A glutamate on a short helix, with a second glutamate right beside it, marked the site on this target, a bacterial ASCH domain-containing protein. The binder was an antibody Fv. Structures and binding effects were all inferred by computation, and none was observed experimentally.

Target: MRVMRIRRPSYDAIMAGQKTLEVRVGYDHIKRYQGGEVIQLETSGASATLRIKAIRTYANFEEMLAVEEWQKIAPDAGDASTALRLIREIYPPEKEALGVYVFEVEPVTD

Starting Fv: VH: EVQLVESGGGVVQPGRSLRLSCAASGFTYKVYGLHWVRQAPGRGLEWVAVIYIVVGSTHYVDSVKGRFTISRDNSKNTLYLQMNSLRAEDTAVYFCASAHRKRDITEIYWGQGTLVTVSS VL: DIQMTQSPSSLSASVGDRVTITCRASQSVIEHLNWYQQKPGKAPNLLIFAASNLQSGVPSRFSGSGSGTEFTLTISSLQPEDFAAYYCLQYKSYPYTFGQGTRLEIK

Co-folded model of the target and the binder:
């Protein structure tokens, strides 16, 4: 079972059901995930088991936000332009150029 | 049925301005990316500009930066291209194109084109 | 800018032939590449999106393959209505760029 590390606010938003979409860039380890895969989501002091429902790819964050609901990516952003700015603060242009990966996730229930 | 209709083309002298319009109709779902693409007579296609509706960002080919402005009026469902300081090399048929995504399917709709001729 | 180079620039072929058009990118576009068909006096039509996905309503004789820097459009059995110009487009990086085009003539 692969482990995905995430920052605590995003972890909390996923577990609260507010965030269902996790955005990454095309590092080699990101490319290895597959749709349907069950993963361990980890943060400082917490972990959970999730299913990757789907993985969608885009050339850049603008094309991603033209399709995906920004509210499910960054629920506290307030609008799509802010969500874009926040994502680009995490990933500078050379990282965005690796390609954009959207993981649609859900908690695993017994 | 999605329809895109360009207008505003014509013959103008170098250094003048034109404003192209693309009226869009028949949309029952979100339109996420709006593009202008041009084709000089007897030549290939050249991408010119895009506007993304949700984030409002724009991008241009280098040859038109500072001279052309892409914009939209969502209340009229209309895409514009303001073309200033026109040059002979801007002579082309200008197409608007609308990129749509439904699930994992990409659809692109094109207008019929409007001719811009820049000559003295 | 990413340069897209198509080959051949023009091609004559007979009905029933298998036709292959190649597009090379100056740097990787991953799979962010479309193929378009354009008939004289008309707007382009999307044939293939994301390198290999056949657009709805496009005949199954059209196919696309490739990733990274080399892409191929194939028409498995050429028909008279396939007389047209063909263009690839990369949408990986701005500015988006088309290949210079391939003119396909039917004998």
């Amino acid at each position: 079972m692969r482990v995905m590390r995430i920052r605590r606010p995003s972890y909390d938003a996923i577990m609260a059901g507010q965030k269902t979409l996790e955005v990454r860039v095309g590092y080699d380890h990101i490319k290895r995930y597959q749709g349907g895969e069950v993963i361990q989501l980890e943060t400082s002091g917490a972990s959970a088991t999730l299913r990757i429902k789907a993985i969608r790819t885009y050339a850049n964050f603008e094309e991603m936000l033209a399709v995906e609901e920004w509210q499910k990516i960054a629920p506290d952003a307030g609008d799509a332009s802010t969500a874009l700015r926040l994502i680009r603060e995490i990933y500078p242009p050379e990282k965005e150029a690796l390609g954009v990966y959207v993981f649609e996730v859900e908690p695993v229930t017994d | 049925e999605v329809q895109l209709v360009e207008s505003g083309g014509g013959v103008v002298q170098p250094g003048r301005s034109l404003r192209l319009s693309c009226a869009a109709s028949g949309f029952t779902y979100k339109v996420y990316g709006l593009h202008w693409v041009r084709q000089a007579p007897g030549r290939g296609l050249e991408w010119v500009a895009v506007i993304y509706i949700v984030v409002g960002s724009t991008h241009y080919v280098d040859s038109v930066k500072g001279r052309f402005t892409i914009s939209r009026d969502n209340s009229k469902n209309t895409l514009y291209l303001q073309m200033n300081s026109l040059r002979a090399e801007d002579t082309a048929v200008y197409f608007c194109a609308s990129a749509h995504r439904k699930r994992d399917i990409t659809e692109i709709y094109w207008g019929q084109g409007t001719l811009v001729t820049v000559s003295s | 800018d990413i340069q897209m180079t198509q080959s051949p620039s023009s091609l004559s072929a007979s009905v029933g032939d298998r036709v292959t058009i190649t597009c090379r990118a100056s740097q990787s576009v991953i799979e962010h590449l479309n193929w378009y068909q354009q008939k004289p006096g008309k707007a382009p039509n999307l044939l293939i999106f994301a390198a290999s996905n056949l657009q709805s309503g496009v005949p199954s004789r059209f196919s696309g393959s490739g990733s990274g820097t080399e892409f191929t459009l194939t028409i498995s059995s050429l028909q008279p209505e396939d007389f047209a110009a063909y263009y690839c487009l990369q949408y990986k990086s701005y500015p988006y760029t088309f290949g210079q085009g391939t003119r396909l003539e039917i004998k």

Binder residues are prefixed H: (heavy) or L: (light) and numbered sequentially along each chain; target residues have no prefix. Initially, target E62 accepted hydrogen bonds from H:S57, H:H59 and L:Y94, and E63 from H:Y52 and L:Y96. Each mutant was built on and compared with the incumbent, the best design up to then.

H:D104T with L:Y94I was disfavored by the calculation. In CDR-H3, H:D104 had only grazed R56, while L:Y94 in CDR-L3 had donated a hydrogen bond to E62, which isoleucine cannot do. The mutant could not be placed reliably, so blaming that bond remained conjecture.

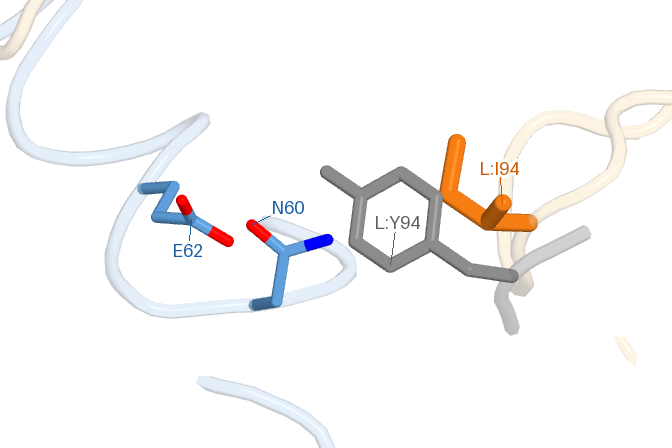
L:Y94I near target N60 and E62, with the old side chain gray, the new one orange and target residues blue. In every panel, a dashed line is a polar contact in that particular model; the text goes by what most predictions agree on, which may be fewer bonds.

H:A99K made the modelled interaction stronger and became the incumbent. The CDR-H3 alanine had lacked any steady contact, whereas the lysine just reached E63. A positive charge near that carboxylate plausibly helped. Elsewhere, L:I30 gained contact with L98, and L:Y91 with A59.

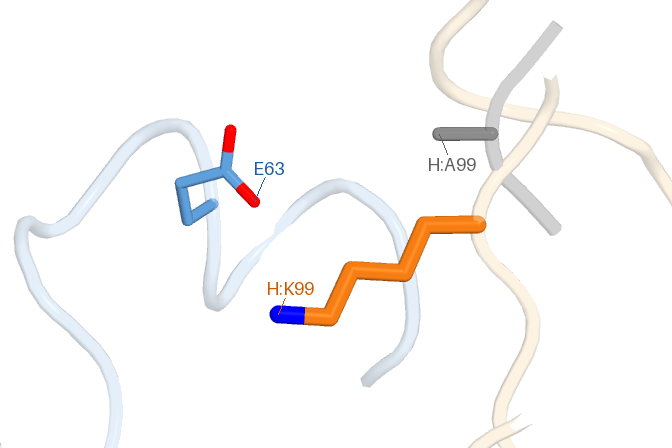
H:A99K with target E63.

H:V55I with L:H32F was strongly favored by the calculation, and both were kept. The CDR-H2 isoleucine retained the valine's contacts with A80 and L84 and touched E62 instead of L65. In CDR-L1, the histidine had rested on A59 alone, but phenylalanine covered T57, Y58, A59 and G99. H:D104 gained a salt bridge to R56, though it also neared the like-charged target E104, and L:E31 hydrogen-bonded to T57. Greater nonpolar burial was a likely reason, with each mutation's share unresolved.

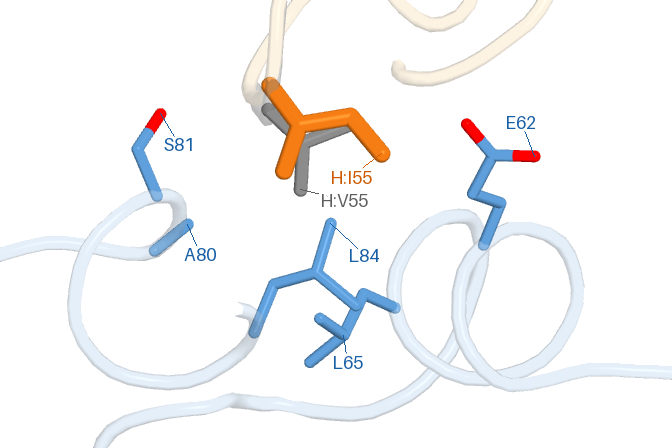
H:V55I among target E62, L65, A80, S81 and L84.

With H:Y32G and L:I30L, the modelled interaction grew stronger, and this mutant replaced the incumbent. The CDR-H1 tyrosine had leaned on A66; the glycine made a backbone-to-backbone hydrogen bond with it. The CDR-L1 leucine lay against L98, as isoleucine had. Removing the ring may have eased the approach to the helix, but neither mutation was tested alone.

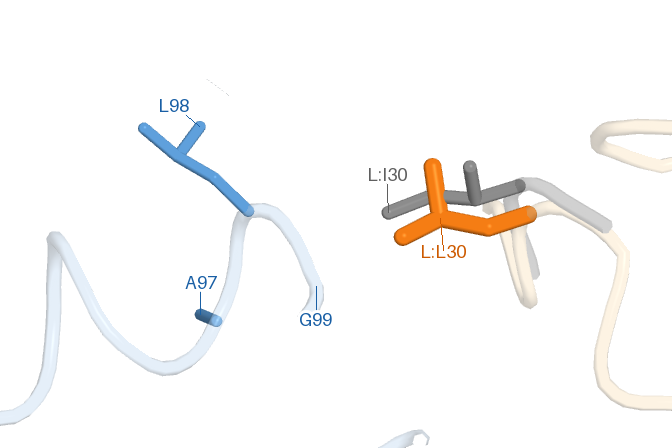
L:I30L beside target A97, L98 and G99.

H:I55D with H:R101S left the modelled interaction much weaker. Isoleucine, by now against L65, A80 and L84, gave way to a carboxylate near the equally negative E62. In CDR-H3, arginine had touched V67 and R56, despite sharing the latter's charge, and formed a salt bridge with E68; serine kept only V67. H:Y52 also lost A66. Repulsion, lost burial and the missing salt bridge could all have contributed.

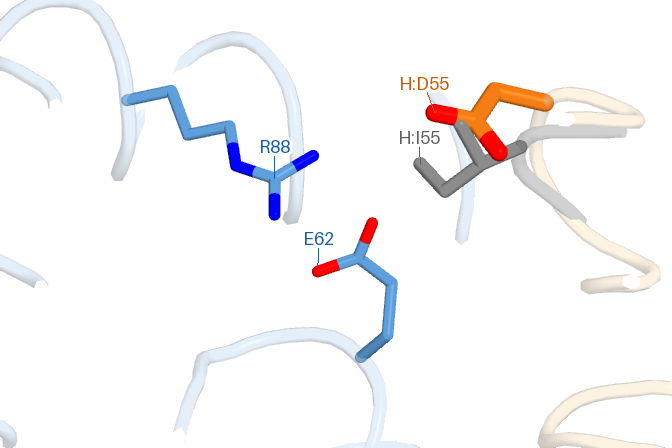
H:I55D with target E62 and R88, the old binder laid onto the new pose.

The calculation disfavored L:F32L with L:Y96W. Leucine held Y58 and A59 but lost T57. The CDR-L3 tryptophan lay against E63 without the hydrogen bond that tyrosine had supplied, so either position could have accounted for the decline.

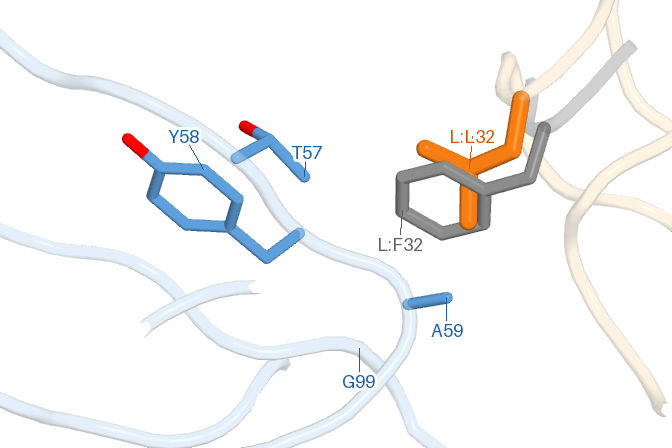
L:F32L against target T57, Y58, A59 and G99.

H:H59Y with L:K92Q was heavily disfavored by the calculation. The CDR-H2 tyrosine preserved the hydrogen bond to E62 and added packing against it, while the CDR-L3 glutamine bonded to the A97 backbone as lysine had. These contacts did not explain the drop, although losing a positive charge at a largely acidic site may have mattered.

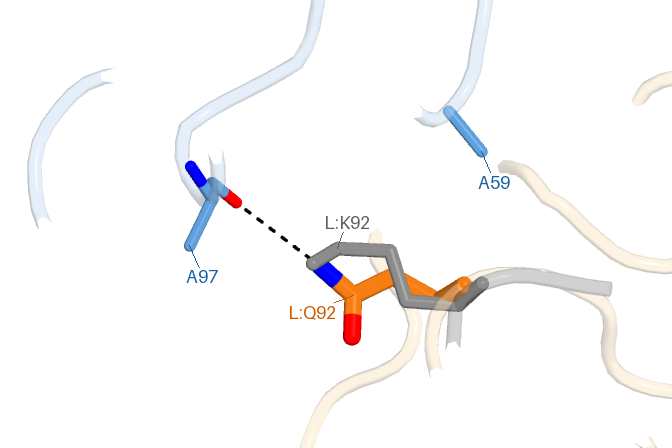
L:K92Q near target A59 and A97.

For H:Y52K with H:H59R, the modelled interaction became far weaker. Both CDR-H2 residues formed salt bridges, lysine with E63 and arginine with E62, and L:Y94 gained a hydrogen bond to E63. However, the tyrosine's hydrogen bond to E63 and its ring contacts with E62, E63 and A66 vanished, as did the bond from H:S57 to E62. Charge pairing apparently could not replace a close-fitting ring and its neighboring hydrogen bonds.

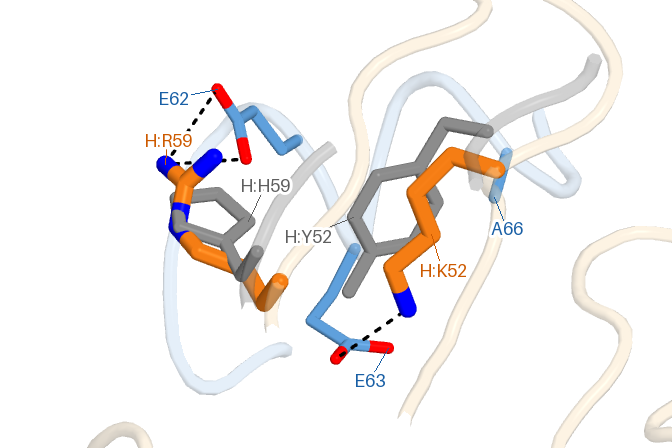
H:Y52K and H:H59R facing target E62, E63 and A66.

H:D104L left the modelled interaction essentially unchanged, and the incumbent stayed. Aspartate at this stage only brushed R56, and leucine did the same, suggesting a peripheral position.

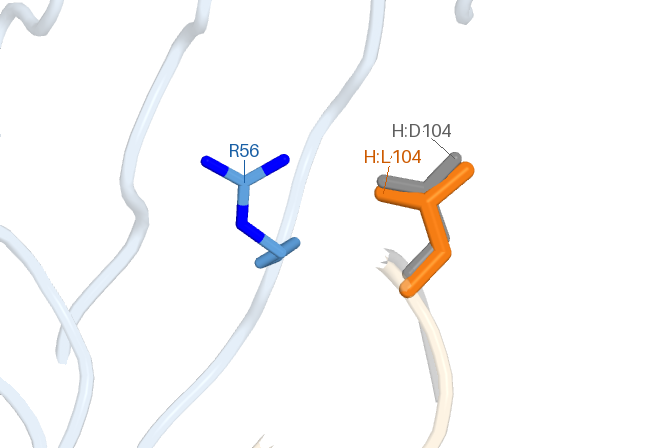
H:D104L next to target R56.

The calculation was indifferent to L:E31Q, which was not adopted. Glutamate and glutamine both hydrogen-bonded to T57, so this CDR-L1 contact seemed not to need a charge.

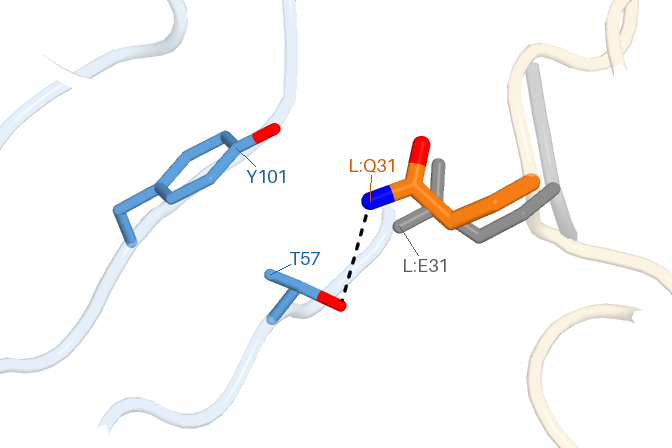
L:E31Q with target T57 and Y101.

The reversion L:F32H made the modelled interaction weaker. Histidine touched Y58 and A59 but missed T57. This single mutation showed that phenylalanine contributed in its own right, probably because its larger, less polar ring covered the strand and adjoining loop better.

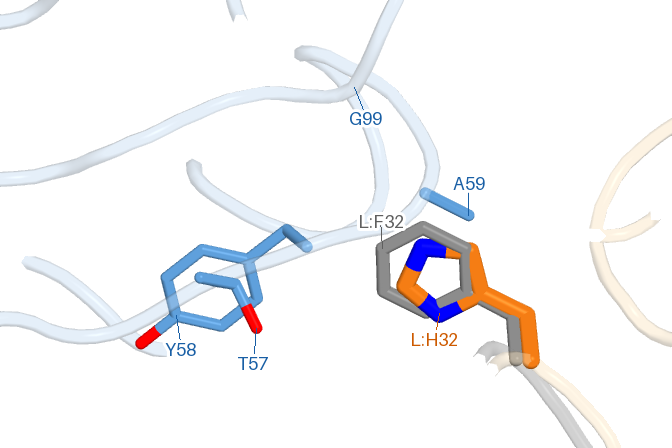
L:F32H beside target T57, Y58, A59 and G99.

H:G32Y with L:K92Q was strongly disfavored by the calculation. The restored tyrosine kept the backbone bond to A66, which therefore did not require glycine, and glutamine again bonded to A97. The contacts offered no explanation. Two large declines now shared L:K92Q, which implicated the loss of lysine without isolating it.

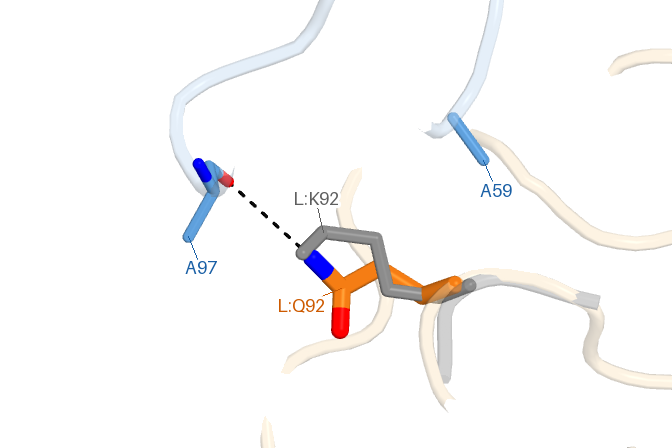
L:K92Q with target A59 and A97.

L:F32S with L:K92V weakened the modelled interaction greatly. No trustworthy placement emerged, leaving the new contacts unknown. Chemically, serine was too small to cover T57 through A59 as the ring had, and valine had no side-chain donor for the A97 backbone.

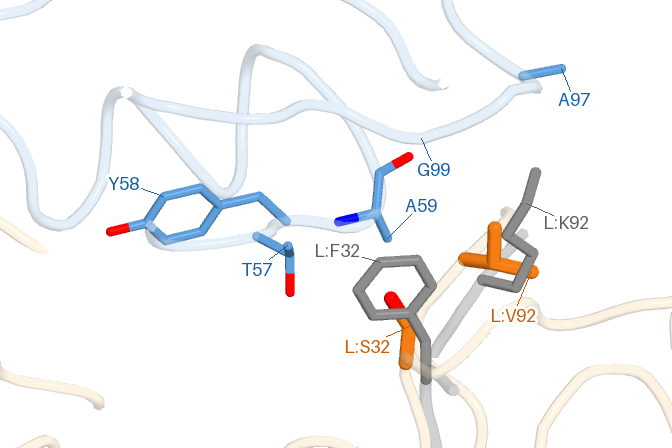
L:F32S and L:K92V with target T57, Y58, A59, A97 and G99.

The calculation came out strongly against H:R101Y with L:F32L. Tyrosine touched Y58 and V67 and hydrogen-bonded to E63, but gave up the salt bridge to E68. Leucine retained only A59. The new contacts, and relief from the like charge of R56, seemingly did not offset those losses.

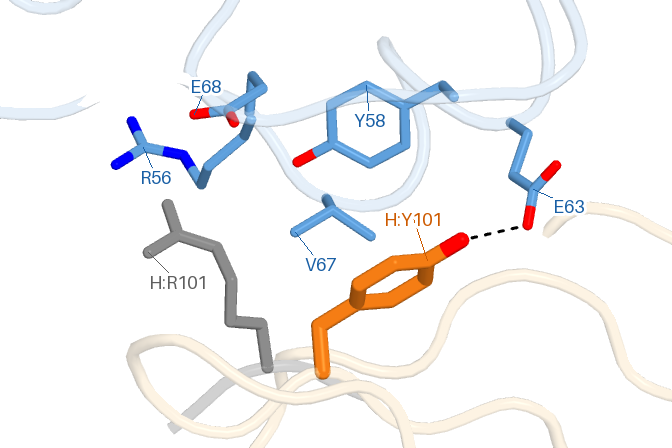
H:R101Y among target R56, Y58, E63, V67 and E68.

H:Y52S with H:K99S produced a much weaker modelled interaction. Neither serine kept a steady contact, so the tyrosine's hold on the helix disappeared along with the salt bridge that H:K99 made to E63 in the incumbent. H:R103 paired with target E104 but also approached the positive R56. Serine was presumably too short at both positions.

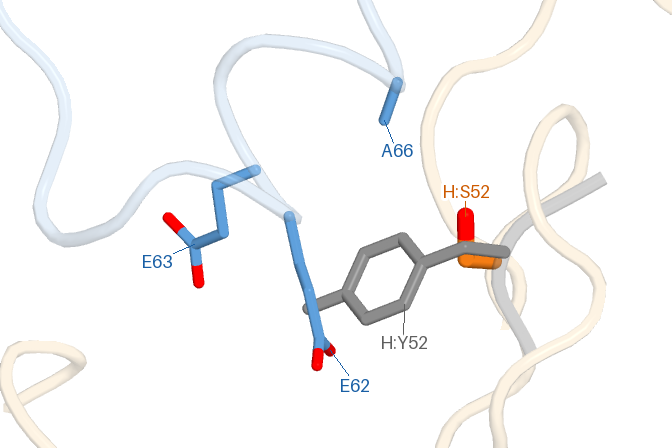
H:Y52S facing target E62, E63 and A66.

H:Y52R with L:F32K was sharply disfavored by the calculation, and the position of the Fv became uncertain. Two rings, one on E62, E63 and A66 and the other on T57 through A59, had been exchanged for flexible cations. Loss of their flat contact surfaces was a plausible but unconfirmed cause.

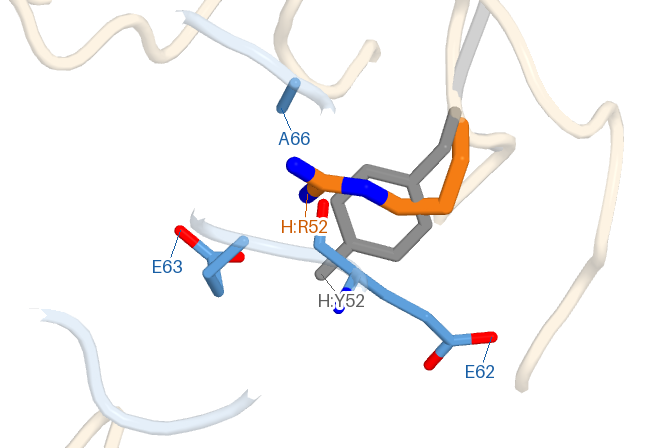
H:Y52R with target E62, E63 and A66, the mutant laid onto the earlier design's pose.

With L:L30F and L:Y91V, the modelled interaction got weaker. Phenylalanine met L98 as leucine had, and the CDR-L3 valine, like the tyrosine, only skimmed A59. The unchanged contacts left the decline unexplained.

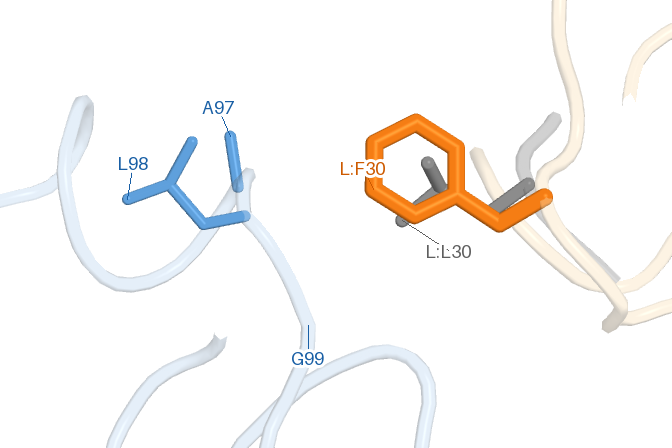
L:L30F near target A97, L98 and G99.

The best design overall carried H:Y32G, H:V55I, H:A99K, L:I30L and L:H32F. The calculation favored it far above the start, and its predicted interface was confident.

Final Fv: VH: EVQLVESGGGVVQPGRSLRLSCAASGFTYKVGGLHWVRQAPGRGLEWVAVIYIVIGSTHYVDSVKGRFTISRDNSKNTLYLQMNSLRAEDTAVYFCASKHRKRDITEIYWGQGTLVTVSS VL: DIQMTQSPSSLSASVGDRVTITCRASQSVLEFLNWYQQKPGKAPNLLIFAASNLQSGVPSRFSGSGSGTEFTLTISSLQPEDFAAYYCLQYKSYPYTFGQGTRLEIK

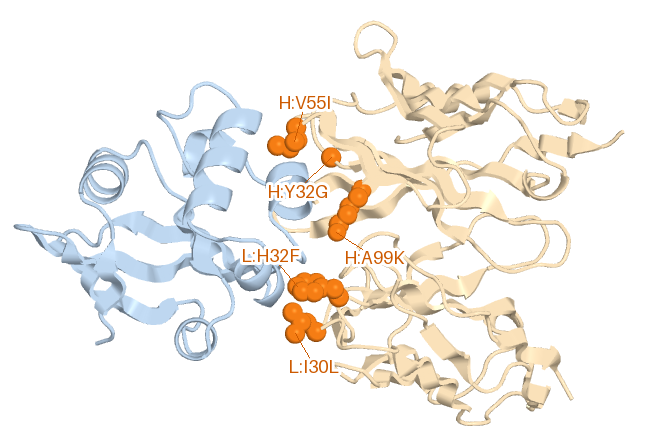
The final complex, with the target pale blue, the binder pale orange and side chains that differ from the start as orange spheres.

The predictions favored a binder that surrounded the two helix glutamates with well-placed donors: H:S57 and H:H59 for E62, and H:Y52 and L:Y96 for E63, with the positive H:K99 alongside. On either side they favored nonpolar coverage, from a branched aliphatic H:I55 against L65, A80 and L84, and from the L:F32 ring over T57 through A59. The preferred design also paired H:R101 with E68, L:K92 with the A97 backbone, L:Y94 with N60, L:L30 with L98 and the H:G32 backbone with A66, though these were never varied singly. H:D104 tolerated leucine, and L:E31 tolerated glutamine.

The changes to avoid, judged mostly from paired mutations, were placing an acid near E62, removing the positive side chains at H:K99, H:R101 or L:K92, and replacing the rings of H:Y52 or L:F32 with smaller or charged residues, even when a new salt bridge came in exchange.